# Reshaping a nanobody against a RapZ C-terminal domain protein

The target is a RapZ C-terminal domain-containing protein from Nocardiopsaceae, and the sequence may cover just one domain.

Target sequence: MQDVHVISFGYLHGDAPDDAHLVADLRDHFLNPAPHLPNLVFPDARVREHVLATPGVSALAEALVAAAEALVAGPGTEDVVLAVGCSGGEHRAPTVARDVAERLRGRGHTVDLAHRELRGHADHGQDRGEGRPARPV

The site spans exposed strands, a neighbouring helix and several loops, mixing charged side chains with nonpolar surface. The binder is a nanobody, numbered sequentially along its chain.

Starting nanobody: EVQLVESGGGVVQPGGSLRLSCAASGFKIKYHDMYWYRQAAGIERELIATITYSGSTSYVDSVKGRFTISRDNSENTMYLQMNSLRAEDTGLYYCAREDYDDDDELYWGQGTLVTVSS

Here is the predicted structure of the unmutated complex.
């Protein structure tokens, strides 16, 4: 049984998955919400609500679900990789990726979700930006 | 269902070596950052090594130069090669990954015991 891998990333970090079958670039049509959400980050519900309320975002999420299902329905047996990118990878991309993953799971798919720019523990708070405390505490 | 199963722990003399394995199922490790933690008696779990989805590695100072994290994406397995083991390396060793569906939580294995004693 094929899995669907939904991966969020930031174009500023140059880490778009190179094996993705589907890529959604959110940069040019969905404005960066950070100025309207000071000091808020994913997964805060206010960030998610703001992003999902953006005109066109929910329609894009449904289209991505349909595209992933079309690939799953094909005769090939490889897993489906769906990548969602925004500039920083911290607000728009993880919100849409999580929403798509939830929709696909609700339709009976096995979905693995990863957020490439939402790091917890990679460098003990030193290299990959402002880190949260090391886990578990 | 995400599962992580550690193996390779045991009893070894100071200066010895062990190789730990973390067999993953329910996801592909190639898409995730993966972690090794350890826990000595009476102490909180401490992050000791990381391998990112791209293969970059990092270590806490106390193990740097002695421990090497690696992975085999085709076997869906992560490893920790532990050399020059010391008494203070004794503890339970856990592999972990982020649970992106449960807001900053981790999936954990059950742990494998490493005992360094003469």
């Amino acid at each position: 049984m094929q899995d669907v891998h939904v991966i969020s990333f930031g174009y500023l970090h140059g880490d778009a998955p190179d094996d993705a079958h589907l890529v959604a670039d959110l940069r040019d049509h969905f404005l960066n919400p950070a100025p309207h959400l000071p000091n808020l980050v994913f997964p805060d519900a206010r960030v998610r609500e703001h992003v999902l309320a953006t005109p066109g975002v929910s329609a894009l999420a449904e289209a991505l679900v349909a595209a992933a299902e079309a690939l799953v329905a094909g005769p090939g047996t490889e897993d489906v990789v769906l990548a969602v990118g925004c500039s920083g990878g911290e607000h728009r991309a993880p919100t849409v990726a999580r929403d798509v993953a939830e929709r696909l799971r609700g339709r009976g798919h096995t979905v693995d979700l990863a957020h490439r720019e939402l790091r917890g523990h990679a460098d003990h708070g030193q290299d990959r930006g402002e880190g949260r405390p090391a886990r578990p505490v | 269902e995400v599962q992580l199963v550690e193996s390779g722990g045991g009893v070894v003399q100071p200066g010895g070596s062990l190789r730990l394995s973390c067999a993953a199922s329910g996801f592909k490790i190639k898409y995730h950052d993966m972690y090794w933690y350890r826990q000595a008696a009476g102490i909180e779990r401490e992050l000791i090594a990381t391998i990112t989805y791209s293969g970059s590695t990092s270590y806490v100072d106390s193990v740097k130069g002695r421990f090497t994290i690696s992975r085999d994406n085709s076997e869906n397995t992560m490893y920790l090669q532990m050399n020059s083991l010391r008494a203070e390396d004794t503890g339970l060793y856990y592999c972990a990954r982020e649970d992106y569906d449960d807001d900053d939580e981790l999936y954990w294995g059950q742990g494998t015991l490493v005992t360094v004693s003469s």

Initially, CDR1 lies against target strand residues H5, I7, D112 and A114, while CDR3 reaches from the target's helix at R98 and R105 to its loop at H121. All structures and binding outcomes here are computational estimates, and none has been measured. Each variant is built from, and compared with, the best design so far, called the baseline.

## K30N, Y31V and Y53D

Together, K30N, Y31V and Y53D are predicted to be strongly damaging. In the baseline, binder K30 and Y31 both engage target D19, Y31 also rests on target H5 and I7, and binder Y53 hydrogen-bonds to target D15. An aspartate at 53 might repel D15, but the variant cannot be placed reliably, so its contacts are unknown.

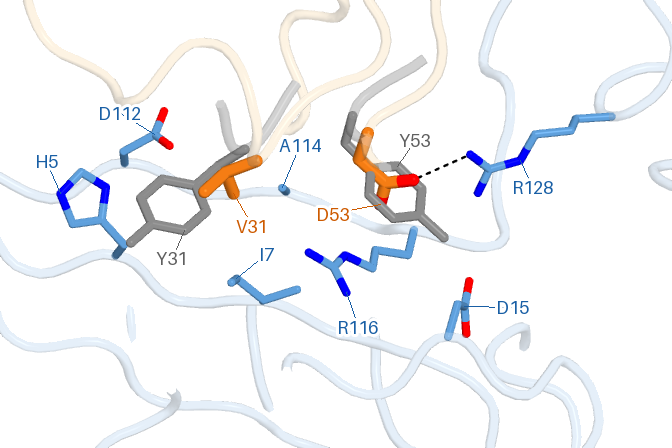
Y31V and Y53D are shown with old side chains gray, new ones orange and target residues, including H5, I7 and D15, blue. These views use one predicted model apiece and draw its polar contacts as dashes; the text goes by what most predictions agree on, which may be fewer bonds.

## S58T and D101W

With S58T and D101W, the nanobody is more likely to bind, by the model. Binder D101 formed a salt bridge with target R105; the tryptophan instead spreads across target A101, E102, R105, V111 and L113, between helix and strand. A broad indole plausibly suits these aliphatic surfaces. Binder T58 has no persistent contact, making W101 the likelier contributor, though neither is tested alone. Both enter the baseline.

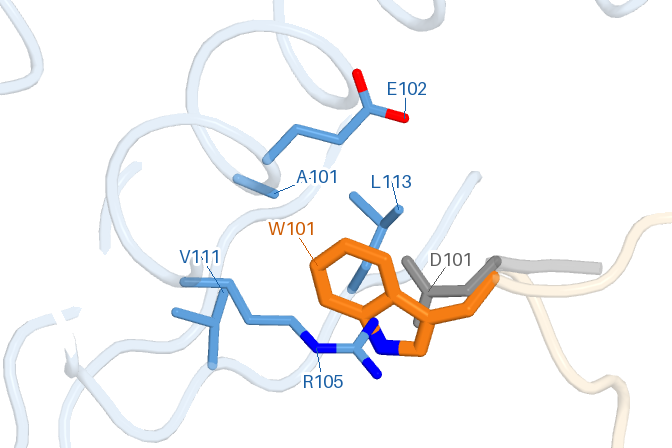
D101W is shown beside target A101, E102, R105, V111 and L113.

## D103L

D103L is predicted to be advantageous and is carried forward. This CDR3 residue gives up a salt bridge with target R98, keeps target P43 and adds F42. As the pose adjusts, binder W101 settles against target R98, while binder E98 leaves target H121. Covering the nonpolar loop patch appears to outweigh the lost polar contacts.

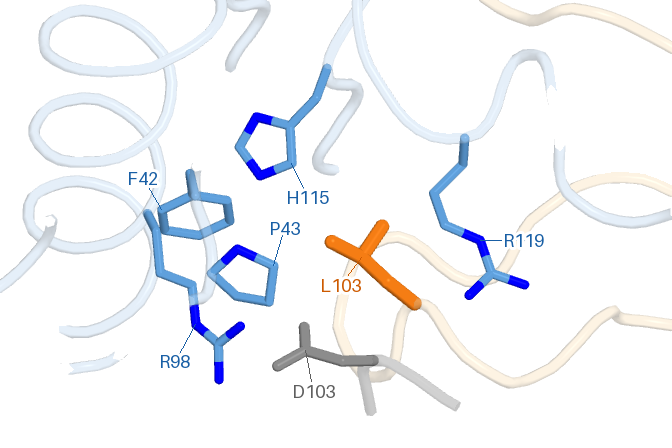
D103L appears with target F42, P43 and R98.

## E98R and W101S

Combining E98R with W101S makes binding less likely, by the model. The new arginine reaches target D123 and the L118 backbone, but serine keeps none of the tryptophan's packing, and binder R97 loses its salt bridge to target D112. The added polar contacts apparently cannot compensate.

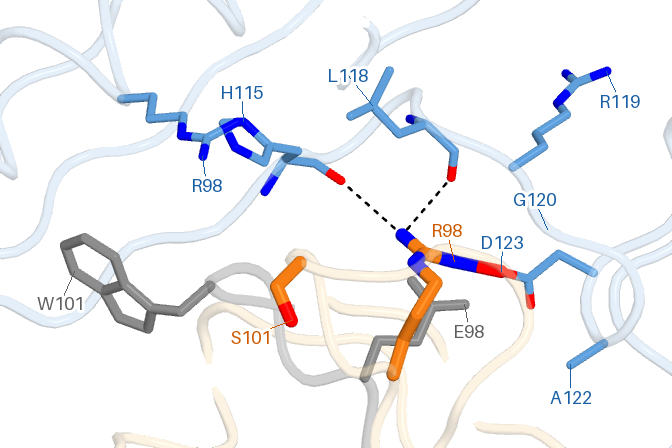
E98R and W101S are drawn with target R98, L118 and D123.

## Y31F, Y100R and W101A

The prediction for Y31F, Y100R and W101A is severe damage. Binder F31 retains target H5, I7 and V81 but lacks the hydroxyl to bond with D19. Binder Y100 lay along target L113, A114 and H115, whereas arginine holds only H115. Alanine vacates the tryptophan's patch, so all three losses may contribute.

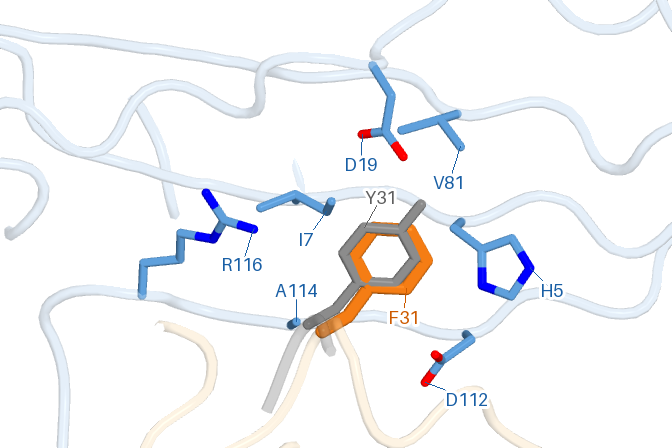
Y31F is shown among target H5, I7, D19 and V81.

## Y100F

On its own, Y100F is predicted to be tolerated, with no clear gain, so the baseline keeps tyrosine. Phenylalanine preserves the packing along target L113, A114 and H115 and also touches L118. The hydroxyl seems dispensable here.

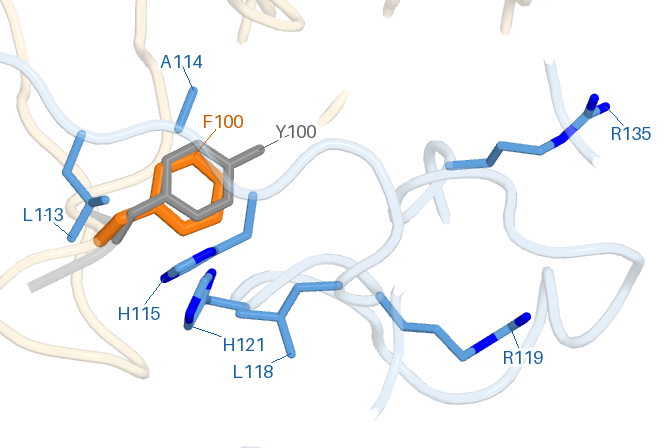
Y100F appears beside target L113, A114, H115 and L118.

## G26T and S56N

G26T and S56N leave the modelled likelihood of binding essentially unchanged, and neither is kept. Binder G26 in CDR1 only grazed target D3, and neither new side chain makes a lasting contact, as expected of peripheral positions.

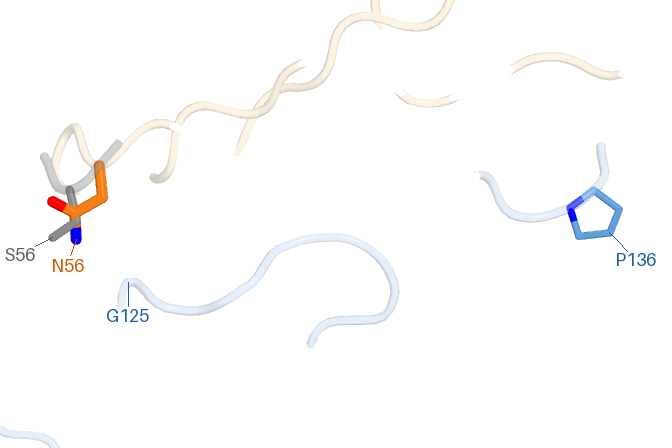
S56N is drawn with target G125 and P136.

## Y31R, H32Y and W101N

A variant carrying Y31R, H32Y and W101N is much less likely to bind, by the model. Binder R31 keeps target H5 but loses I7, D19 and V81. Binder Y32 touches target D112 without the histidine's hydrogen bond. The asparagine hydrogen-bonds to target R105, probably a poor exchange for the indole's broad coverage.

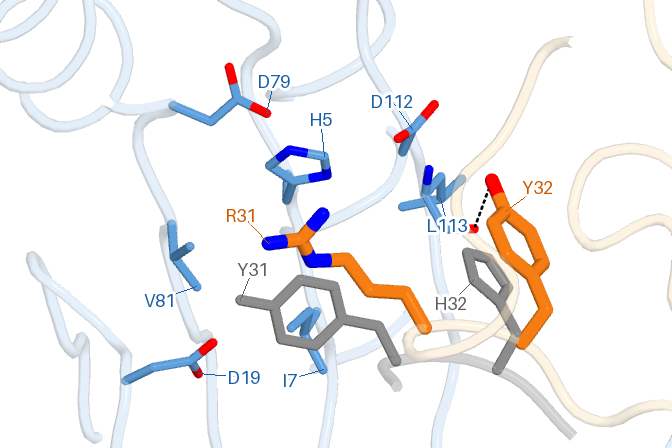
Y31R and H32Y are shown with target H5, I7, D19 and D112.

## Y31T and Y100F

Pairing Y31T with Y100F is predicted to be highly damaging. Y100F alone was tolerated and its strand packing persists, which points to Y31T. The short threonine merely brushes target D112, abandoning H5, I7, V81 and the hydrogen bond to D19. Binder Y31 therefore looks like an anchor.

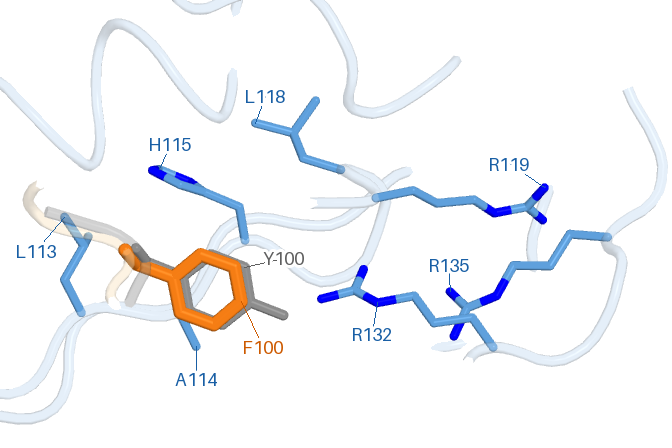
Y100F is drawn alongside target L113, A114 and H115.

## F27L, Y100F and L106Y

F27L, Y100F and L106Y are jointly predicted to be advantageous and join the baseline. Binder L106 hardly reached the target, whereas tyrosine lies against target H121 and A122. Binder F100 and L103 both pick up target L118. Binder L27 has no stable contact, but its neighbour K28 gains a salt bridge to target D3. Better loop coverage and the CDR1 adjustment could each contribute.

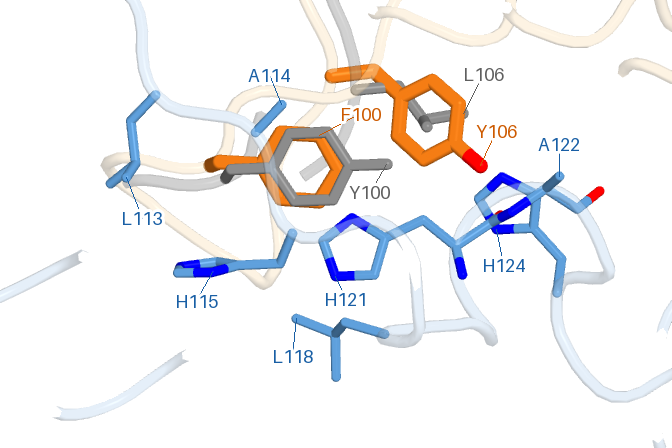
Y100F and L106Y appear with target H115, L118, H121 and A122.

## Y53F

By the model, Y53F is tolerated but brings no advantage, and the baseline stands. Either ring at this CDR2 position rests on target R116, suggesting that the hydroxyl adds little. Binder Y106 slips off target H121 without evident cost.

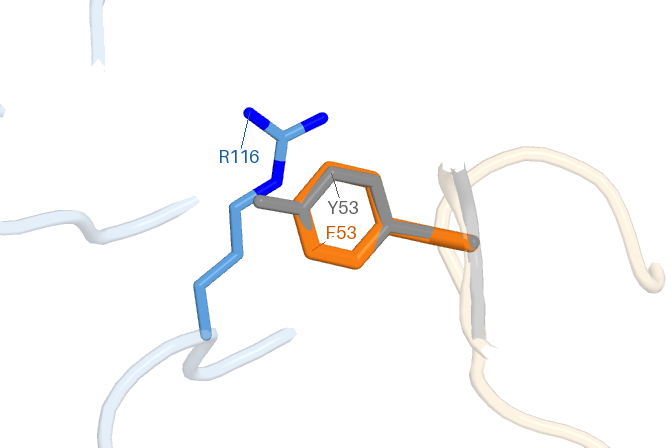
Y53F is shown next to target R116.

## F100Y, W101N and Y106L

Binding becomes far less likely, by the model, with F100Y, W101N and Y106L. Binder Y100 loses target L118, and the restored leucine releases target H121 and A122. The asparagine only skims target P43 and R98, leaving the surface between helix and strand uncovered. That is plausibly the largest loss, although the reversions confound it.

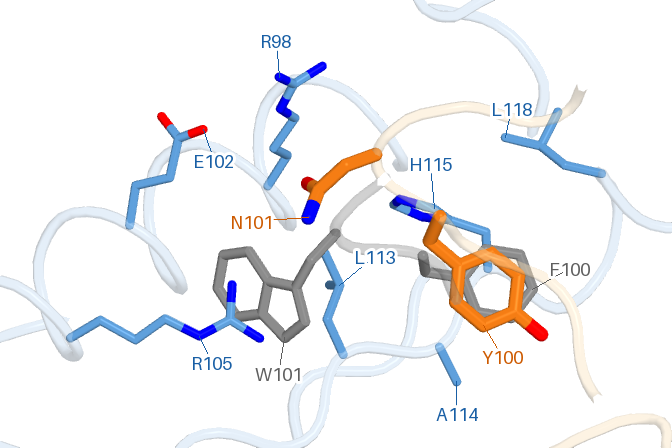
F100Y and W101N are drawn with target R98, R105, L113 and L118.

## Y31I and L103E

Y31I with L103E is predicted to be very damaging. Isoleucine still meets target H5 and I7 but loses D19 and V81. Glutamate retains target P43 while losing F42 and L118, and its charge probably fits this greasy patch poorly. Either substitution could account for the decline.

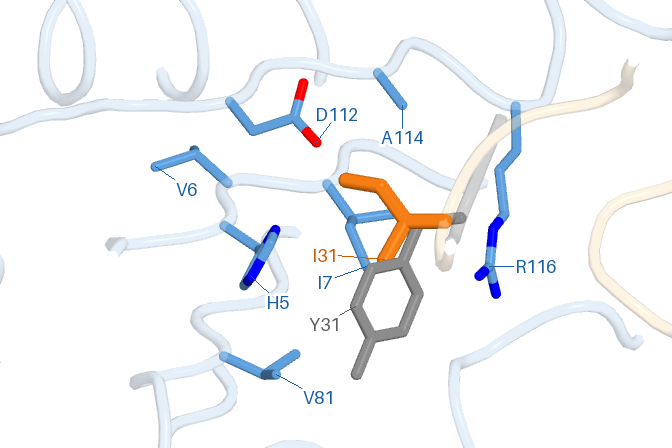
Y31I appears among target H5, I7, V81 and A114.

## E98N and L103Q

The model makes the variant with E98N and L103Q much less likely to bind. The nanobody adopts a different pose, with glutamine against target R132 instead of the leucine's F42, P43 and L118. Binder position 98 makes only glancing contact before and after, so losing the leucine is the likelier cause.

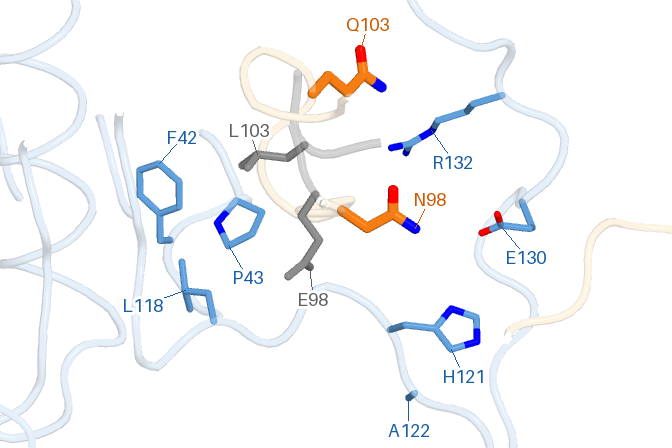
L103Q and E98N are shown with target F42, P43, L118 and R132.

## L103S and Y106E

Heavy damage is predicted for L103S plus Y106E. Again the pose is different. Serine gives up target F42, P43 and L118, glutamate gives up target H121 and A122, and neither finds a steady partner. The bulky side chains they replace may help hold CDR3 in register.

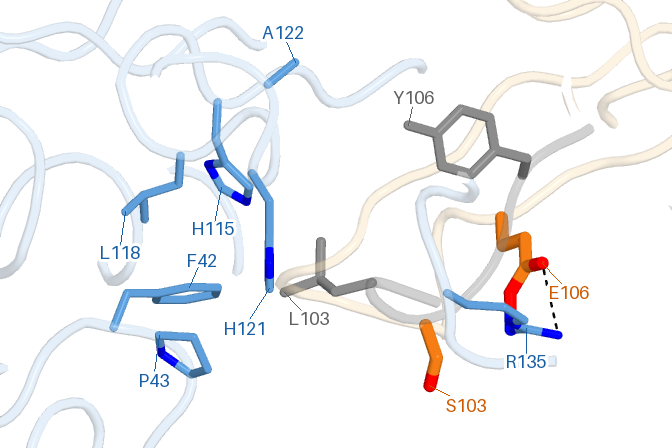
L103S and Y106E appear with target F42, P43, H121 and A122.

## E98Q and D104G

E98Q together with D104G is predicted to be advantageous, and both are kept. Where binder E98 scarcely met target L118, glutamine hydrogen-bonds to the target backbone at L118 and G120 and leans on R119. Unlike a carboxylate, its amide can donate hydrogen bonds, which may suit this loop. Binder D33 also gains a salt bridge to target R119. Binder D104 only grazed target H121, and glycine makes no regular contact, but it might help through flexibility or charge removal.

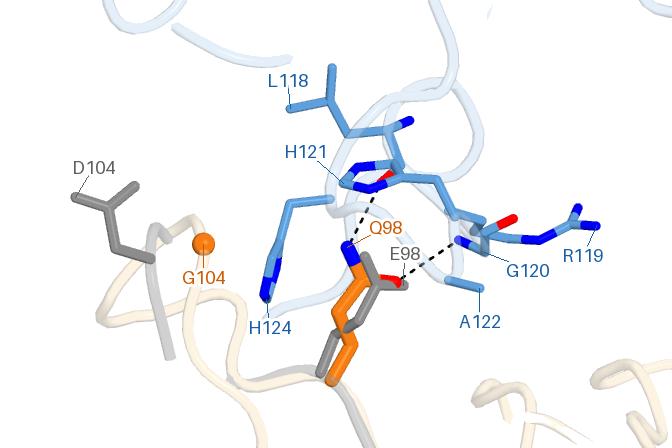
E98Q and D104G are drawn beside target L118, R119, G120 and H121.

## D33Y

D33Y is predicted to be damaging and is not retained. The CDR1 aspartate both packed against and paired with target R119, while tyrosine finds no consistent contact. Complementary charge seems more useful here than bulk.

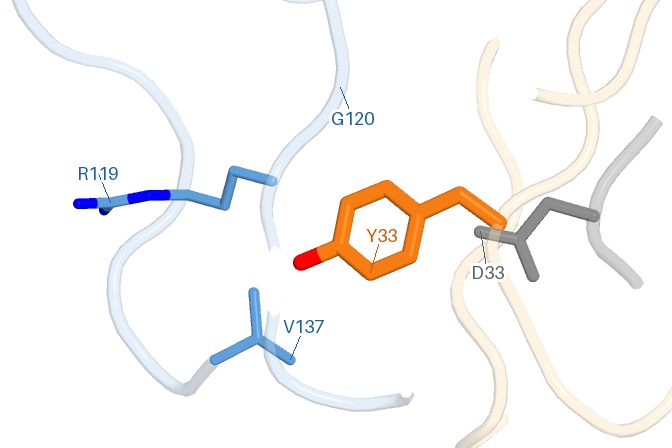
D33Y is shown with target R119, G120 and V137.

## The resulting design and what the target favors

The best design carries F27L, S58T, E98Q, Y100F, D101W, D103L, D104G and L106Y. By the model, it is far more likely to bind than the starting nanobody, and its interface is confidently predicted.

Final nanobody: EVQLVESGGGVVQPGGSLRLSCAASGLKIKYHDMYWYRQAAGIERELIATITYSGSTTYVDSVKGRFTISRDNSENTMYLQMNSLRAEDTGLYYCARQDFWDLGEYYWGQGTLVTVSS

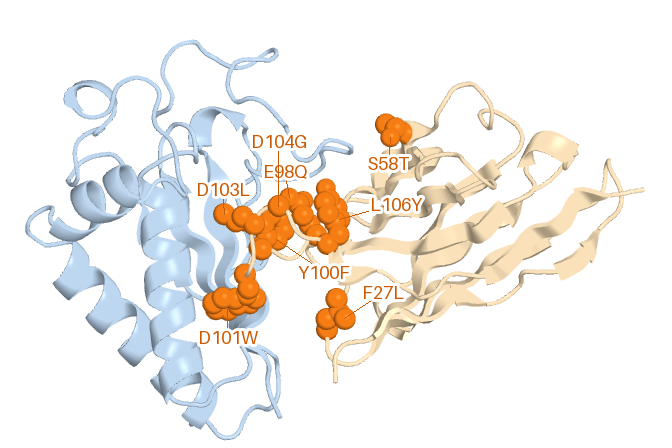
The final complex shows the target in pale blue and the binder in pale orange, with side chains that differ from the start as orange spheres.

The predictions favor a binder built around nonpolar packing. Y31 covers target H5, I7 and V81 while bonding to D19. In CDR3, phenylalanine or tyrosine at 100 follows target L113 to H115, tryptophan at 101 bridges helix and strand, and leucine at 103 covers target F42, P43 and L118.

Around this core, the favored design matches the target's polar groups. Binder D33 pairs with target R119, binder K28 with target D3 and D79, and binder H32 and R97 with target D112. Binder Q98 and Y106 hydrogen-bond to the target's loop backbone.

The predictions argue against trading the acid at binder position 33 for tyrosine. They also disfavor replacing Y31, shrinking W101 or making L103 polar, although much of that evidence comes from combined substitutions.